# Fitting a helical minibinder to a DUF306 domain

How can a small protein cover exposed hydrophobic side chains while satisfying the charges and backbone groups around them? Our target, a DUF306 domain-containing protein from Robiginitalea, poses this problem across a surface of strands and polar loops. All structures and binding outcomes here are computed predictions, with no affinity measurements behind them.

Target sequence: MKYNYCLSIILCLAAFGSCGTPKATGGSGFPYATTWELDFISGTRIAFEGLFPDRKPVLTFNAGEGTASGNSGCNGYTAPVEISGNRIEFGQPGPSTMMYCGPGENQFREMLQKVNRWEVNSNGKLTLLLGDIPMLRFKKASP

Starting minibinder, 75 residues: SAARRREILEEGRFVLRVAKHDPDFGEREFRRFREEVKDEPEFDEDIELIAELYEAVKKDPRFYERARARVDARL

Co-folded model of the target and the binder:
Amino acid sequence: MKYNYCLSIILCLAAFGSCGTPKATGGSGFPYATTWELDFISGTRIAFEGLFPDRKPVLTFNAGEGTASGNSGCNGYTAPVEISGNRIEFGQPGPSTMMYCGPGENQFREMLQKVNRWEVNSNGKLTLLLGDIPMLRFKKASP
Amino acid sequence: SAARRREILEEGRFVLRVAKHDPDFGEREFRRFREEVKDEPEFDEDIELIAELYEAVKKDPRFYERARARVDARL
Repeated sequence: MKYNYCLSIILCLAAFGSCGTPKATGGSGFPYATTWELDFISGTRIAFEGLFPDRKPVLTFNAGEGTASGNSGCNGYTAPVEISGNRIEFGQPGPSTMMYCGPGENQFREMLQKVNRWEVNSNGKLTLLLGDIPMLRFKKASP
Repeated sequence: SAARRREILEEGRFVLRVAKHDPDFGEREFRRFREEVKDEPEFDEDIELIAELYEAVKKDPRFYERARARVDARL
């Protein structure tokens, strides 16, 4: 986890950029410690409200631990996460309960495994993407 | 308010981006957007612009960059 993160940064910095190609400034802009509530998911025709009838997924990203934690519906979710520049990669989730909580949970967990980029808009919403395609979006959770 | 207007415009821009990539998900998100803003007459001009741009992007996804620029100009 830490080893792979360091190697990725070194390789990116070692790339020959004869024209000064813009580099992502790393995780310095990533919104750590904020609680994020899902408000958009791709990959299914079911309306968002039908996917998560009980509880919407919520994630927090912990910089010191390199993890994302929260819930994927009614089950807990924890996974390692690597953030470098505008890129993000989720590792394998840790143990959780496996209660059924609607059709959205498996889709959410699948999308997390596919995303490779992140963006934050001027209204403070976090989007996770596969390339340029929005896959998940989160709003700041209410206290 | 200015914050709510920005919210509506940011949501509209996101709908356009989804629509550019997938018309089915774009339509789903546009319907959700319309429901979210149905009781906001003070923003009718912004909402109507987003609806117009959505129809253009739905018809031709190559229009997305120009549509996005028009939303950005209002932010």

The binder's helix 1 lies against target F40, P134 and the S122–N123 loop, while helix 2 meets the target stretch from D39 to E49. Each round makes replacements in the baseline, the best binder so far.

## Round 1: E7L+F25N

Binder E7, in helix 1, grazes target N123, while F25, in helix 2, rests on target S42, G43 and T44. With E7L+F25N, predicted binding comes out about equal to the baseline, which stays. L7 packs against N123, but N25 only brushes its loop, so a gain and a loss may cancel.

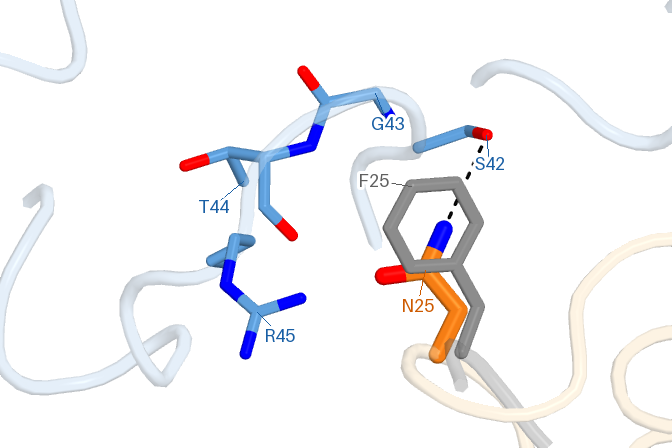
F25N beside target S42, G43, T44 and R45, with the old side chain gray, the new one orange and target residues blue. Dashes in these pictures mark polar contacts in a single prediction; the description keeps to bonds found in a majority of the models.

## Round 2: F14Y+E29M

Binder F14 sits against target F40, P134 and R137, and E29 also leans on F40. When it comes to F14Y+E29M, predicted binding gets much worse. No reliable pose emerges. Either the added hydroxyl or the lost carboxylate could be responsible.

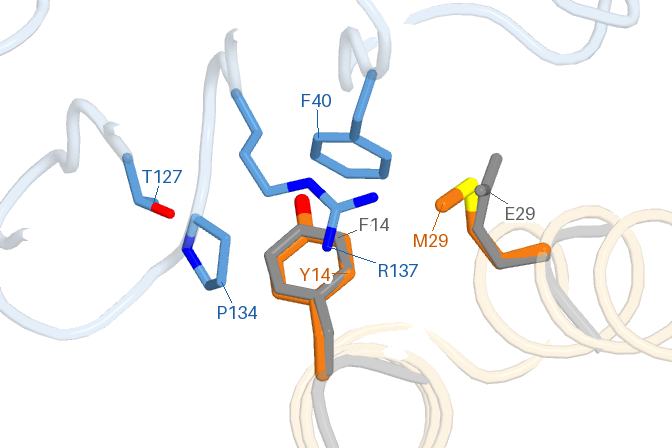
F14Y+E29M laid onto the baseline pose, near target F40, T127, P134 and R137.

## Round 3: E29R+R32M

Consider E29R+R32M. Binder E29 touches target F40, while R32 hydrogen-bonds to the target's D39 backbone, packs against F48 and pairs with E49. Predicted affinity is sharply lowered, and the model cannot place the binder with confidence. Methionine cannot supply arginine's polar bonds, though the charge reversal at 29 may matter as much.

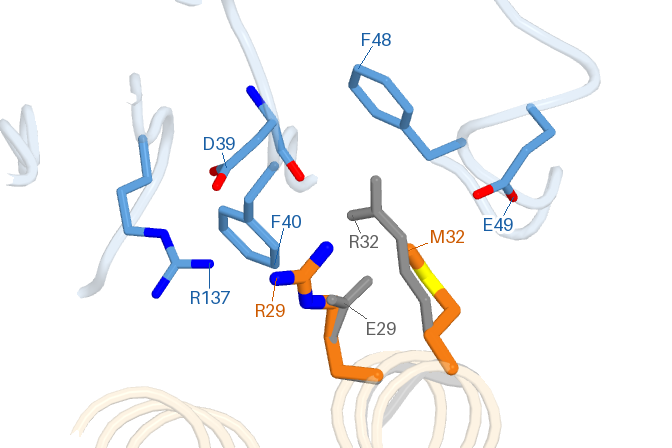
E29R+R32M laid onto the baseline pose, near target D39, F40, F48 and E49.

## Round 4: E7D+E11I

Binder E7 skims target N123, and E11 forms salt bridges with target K125 and R137, despite lying near acidic D39. For E7D+E11I, the computed call is strongly unfavorable. The binder adopts a different pose, with D7 making no lasting contact and I11 just reaching target T44. Losing the salt bridges plausibly frees helix 1 from its place.

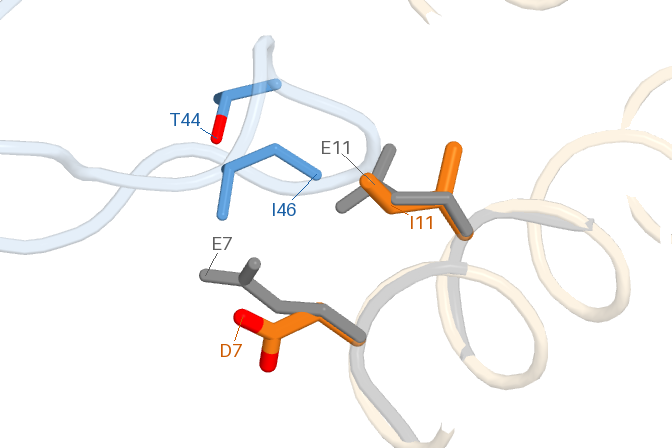
E7D+E11I near target T44 and I46, with the old binder laid onto the new pose.

## Round 5: E7F+D24G

Binder E7 lies at the edge of target N123, and D24 forms a salt bridge with target R45. With E7F+D24G, predicted binding comes out far weaker than the baseline. The pose is uncertain. Glycine removes the ion pair and generally destabilizes helices, but the phenylalanine cannot be cleared of blame.

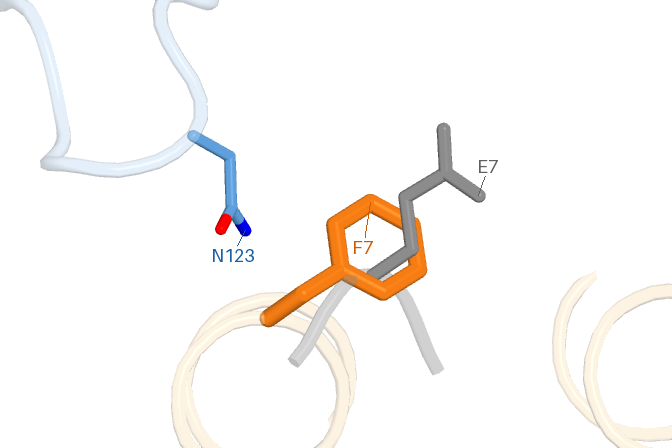
E7F beside target N123.

## Round 6: R28Q+E29A

Binder R28 hydrogen-bonds to the backbone of target I41 and T44, and E29 rests on target F40. Under R28Q+E29A, modelled binding gets much worse. Q28 keeps only the T44 bond, and A29 has no stable contact, although binder E7 now packs against target N123. Arginine's long reach and multiple donors probably let it span this loop as glutamine cannot, and lost F40 packing may add to the cost.

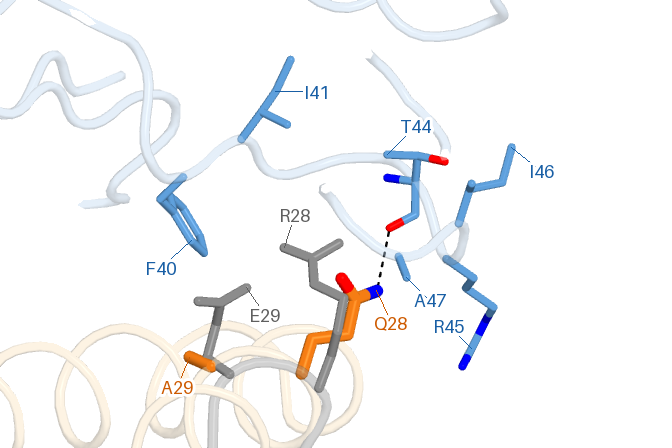
R28Q+E29A near target F40, I41, T44 and R45.

## Round 7: E10R+R13A

Consider E10R+R13A. Binder E10 hydrogen-bonds to the side chain and backbone of target S122 and packs against N121 and N123, while R13 has no regular partner. Expected affinity is greatly lowered, with no dependable pose. A carboxylate accepts hydrogen bonds whereas arginine donates them, making position 10 the likelier cause.

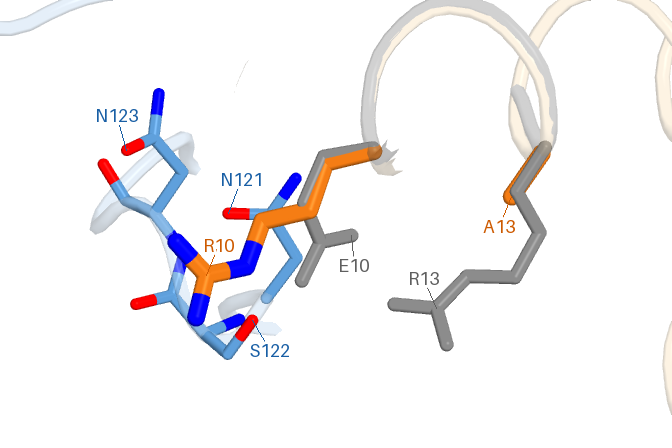
E10R+R13A laid onto the baseline pose, near target N121, S122 and N123.

## Round 8: E10R+R28V

Binder E10 holds the target's S122 loop, and R28 holds the backbone of target I41 and T44. The predicted effect of E10R+R28V is strongly unfavorable. Again the binder finds no convincing placement. Valine's side chain cannot hydrogen-bond, so the pair probably loosens both helices at once.

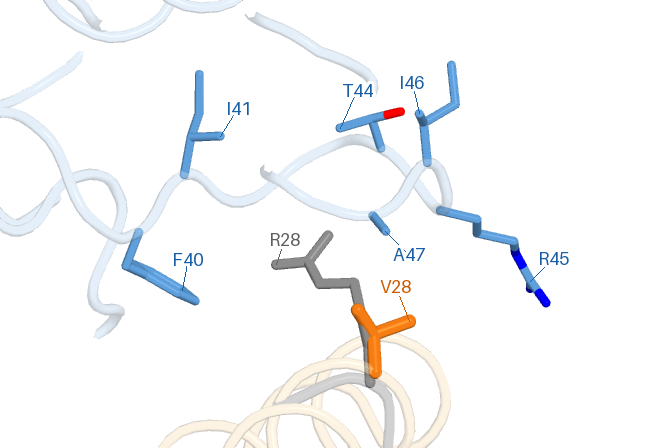
R28V near target F40, I41, T44 and R45.

## Round 9: F14M+R28K

Binder F14 covers target F40, P134 and R137, while R28 bonds to the target backbone at I41 and T44. With F14M+R28K, computed binding comes out far weaker than the baseline, and the pose is unresolved. Hydrophobicity and charge are both conserved, which suggests that shape matters: the flat ring, the branched guanidinium, or both.

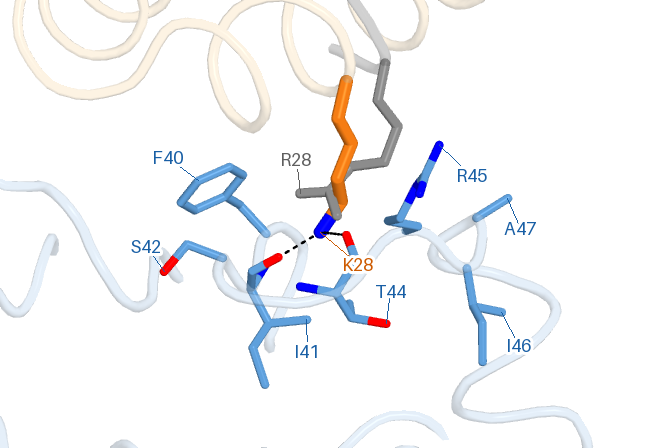
R28K near target I41, S42, T44 and R45.

## Round 10: E11D+R17Y

Binder E11 pairs with target K125 and R137. Binder R17 pairs with target E119 and D132 and rests on P134, with R117 nearby. When it comes to E11D+R17Y, predicted binding gets much worse. No pose is well supported. Aspartate shortens one charged arm and tyrosine neutralizes the other, so helix 1 may lose its electrostatic fit.

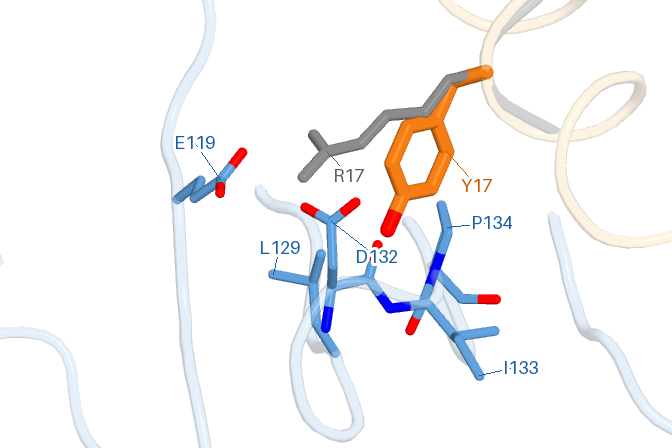
R17Y laid onto the baseline pose, near target E119, D132 and P134.

## Round 11: R13K+K38R

Consider R13K+K38R. Neither binder R13, in helix 1, nor K38, in a loop, touches the target consistently. Predicted affinity is raised, and this variant becomes the baseline. Neither new side chain engages the target, though binder E7 now packs against target N123. The contacts do not really explain the gain.

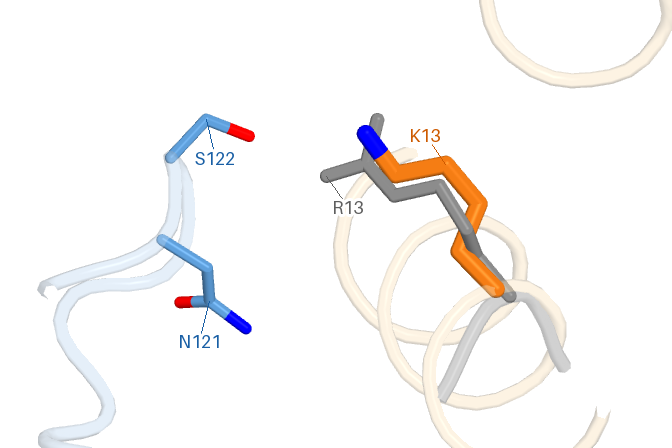
R13K near target N121 and S122.

## Round 12: F14W+R32K

Binder F14 lies on target F40, P134 and R137, while R32 engages the target's D39 backbone, F48 and E49. For F14W+R32K, the computed call is strongly unfavorable. W14 keeps the old contacts and adds target T127, but K32 only grazes D39. The pose shifts, and binder E7, E10 and R17 lose packing on target N123, N121 and P134, respectively. Enlarging one anchor while loosening another may unseat the binder.

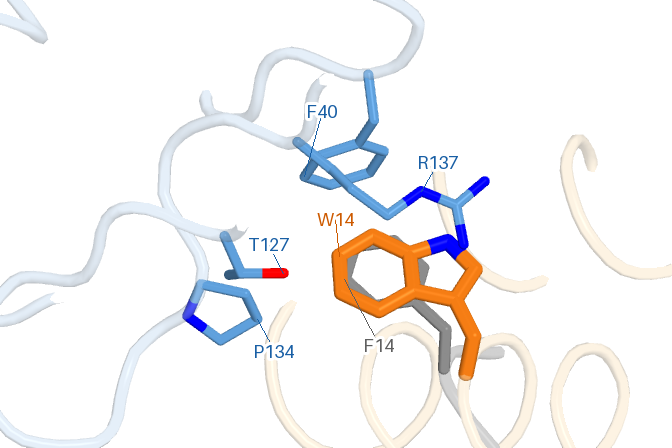
F14W near target F40, T127, P134 and R137.

## Round 13: F14W+D22N

Binder F14 still rests on target F40, P134 and R137, and loop residue D22 has no persistent target contact. With F14W+D22N, predicted binding comes out stronger than the baseline, and both replacements are kept.

W14 again extends to target T127, while N22 stays unengaged. Binder E7 gains a backbone hydrogen bond with target N123, and H21 gains packing on target P134. Binder E10 and F25 lose packing on target N121 and R45, respectively, and R32 loses its salt bridge to target E49. The larger ring plausibly covers this patch better, but round 12 shows that its effect depends on context, and D22N may contribute.

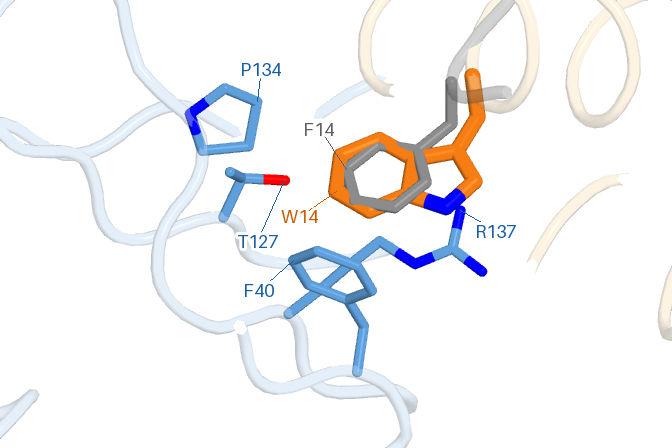
F14W against target F40, T127, P134 and R137.

## Round 14: V18Y+K20T

Binder V18 touches target F40, while K20 has no stable partner in this baseline. Under V18Y+K20T, predicted binding gets much worse. The model settles on no clear pose. Tyrosine may crowd the space beside W14, and threonine, a poor helix former, may also hurt.

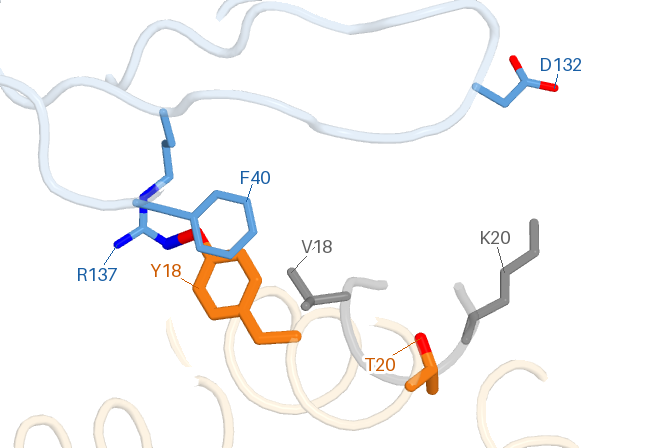
V18Y+K20T near target F40, D132 and R137.

## Round 15: R6Y+D24W

Consider R6Y+D24W. Binder R6 brushes target N123, and D24 pairs with target R45. Modelled affinity is lowered. Y6 packs against and hydrogen-bonds to target S122, W24 lies on R45, and binder F25 gains contact with target F40. The added contacts perhaps fail to repay the loss of a polar bond to R45.

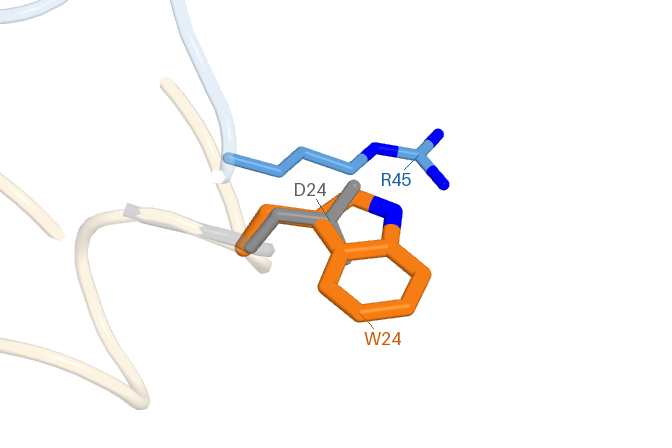
D24W beside target R45.

## Round 16: F25D+R32K

Binder F25 covers target S42, G43 and T44, and R32 now holds only the target's D39 backbone. The predicted effect of F25D+R32K is favorable, and the pair enters the baseline.

D25 hydrogen-bonds to target S42 and the G43 backbone, and packs against F40 and S42. K32 keeps the backbone bond and adds a salt bridge to D39, despite nearby positive target R137. Binder R28 also gains packing on target T44. A carboxylate probably suits this loop's donors better than a ring or round 1's neutral amide. Lysine may fit better than in round 12 because the E49 salt bridge is already gone, but neither replacement is tested alone.

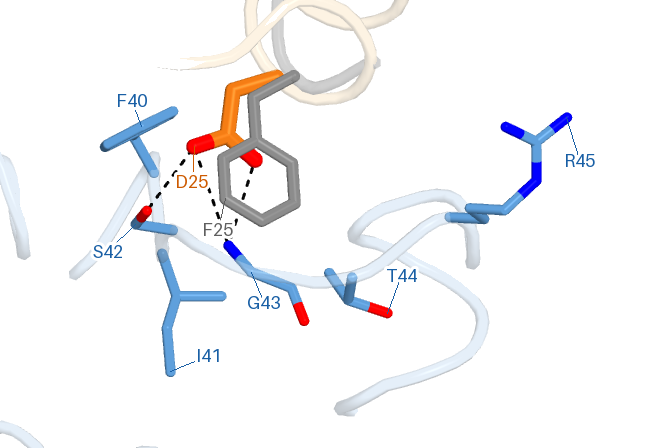
F25D near target F40, S42, G43 and T44.

## Round 17: E11R+E29D

Binder E11 forms a salt bridge with target R137, and E29 packs against target F40. With E11R+E29D, predicted binding comes out far weaker than the baseline. No trustworthy pose results. R11 would face a like charge, and the shorter D29 may fall short of F40.

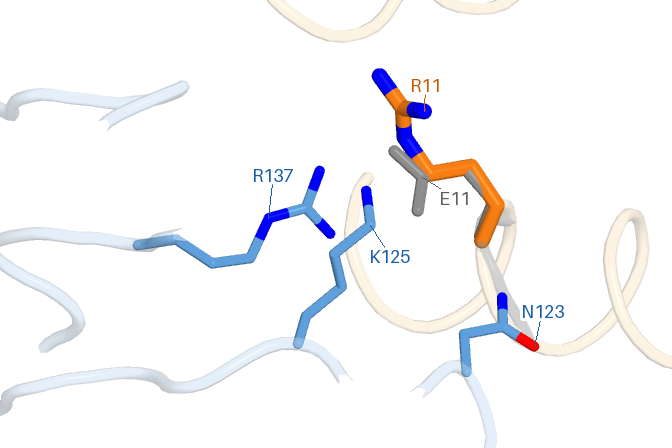
E11R laid onto the baseline pose, near target N123, K125 and R137.

## Round 18: R6Y+R28Y

Binder R6 skims target N123, while R28 bonds to the backbone of target I41 and T44 and rests on T44. When it comes to R6Y+R28Y, computed binding gets much worse. Y6 again engages target S122, and binder E7 loses its hold on N123. Y28 bonds to the target's R45 backbone and packs against R45 and A47. Since R6Y accompanies a smaller loss in round 15, abandoning I41 and T44 is probably costly.

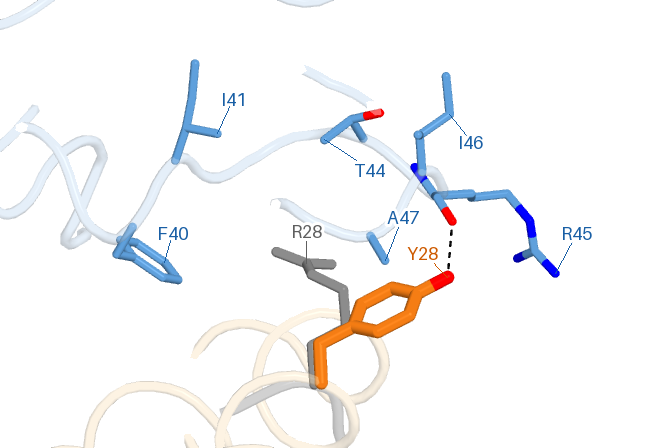
R28Y near target I41, T44, R45 and A47.

## Round 19: E7Y+D24Y

Consider E7Y+D24Y. Binder E7 packs against target N123 and makes a backbone hydrogen bond with it, while D24 touches and pairs with target R45. Predicted affinity is essentially neither raised nor lowered, so the baseline stays. Y7 preserves E7's contacts, Y24 packs against and hydrogen-bonds to R45, and binder E11 gains a hydrogen bond to N123. Tyrosine's hydroxyl may stand in for the salt bridge, as tryptophan does not in round 15.

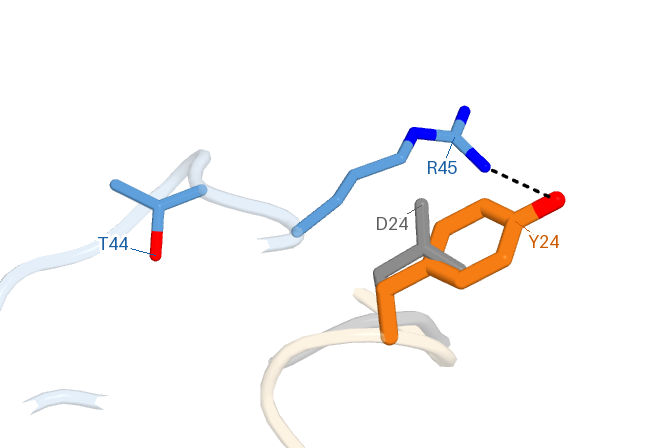
D24Y beside target T44 and R45.

## The resulting design

The best design comes from round 16 and carries R13K+F14W+D22N+F25D+R32K+K38R. It is predicted to bind far better than the start, with a confidently modelled interface.

Final sequence: SAARRREILEEGKWVLRVAKHNPDDGEREFRKFREEVRDEPEFDEDIELIAELYEAVKKDPRFYERARARVDARL

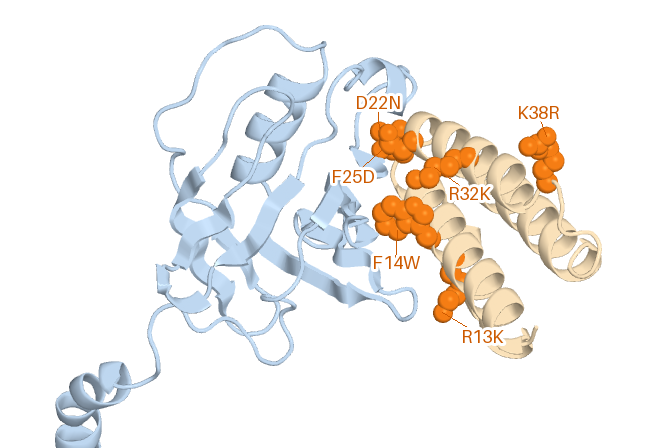
The final complex, with the target pale blue, the binder pale orange and side chains that differ from the start as orange spheres.

## What this target wants

Because replacements come in pairs, preferences at single positions remain inferences. On helix 1, the predictions favor a large aromatic, tryptophan, at binder position 14, covering target F40, T127, P134 and R137. Beside it, compact V18 meets target F40, and H21 meets target I133, P134 and the D132 backbone. Polar partners surround this core: binder E10 for target S122, E11 for R137, and R17 for E119.

On helix 2, the predictions favor side chains that bond to exposed target backbone: binder D25 for G43 and neighboring S42, R28 for I41 and T44, and K32, in the company of D25, for D39. Binder E29 helps cover target F40, and every variant altering position 28 or 29 fares far worse. Binder positions 7 and 24 look more flexible, accepting tyrosines together, though 24 seems to need a polar bond to target R45.

The predictions argue against reversing the charge at binder positions 10 or 11, adding bulk at 18, placing glycine at 24, or trading established polar bonds for packing alone.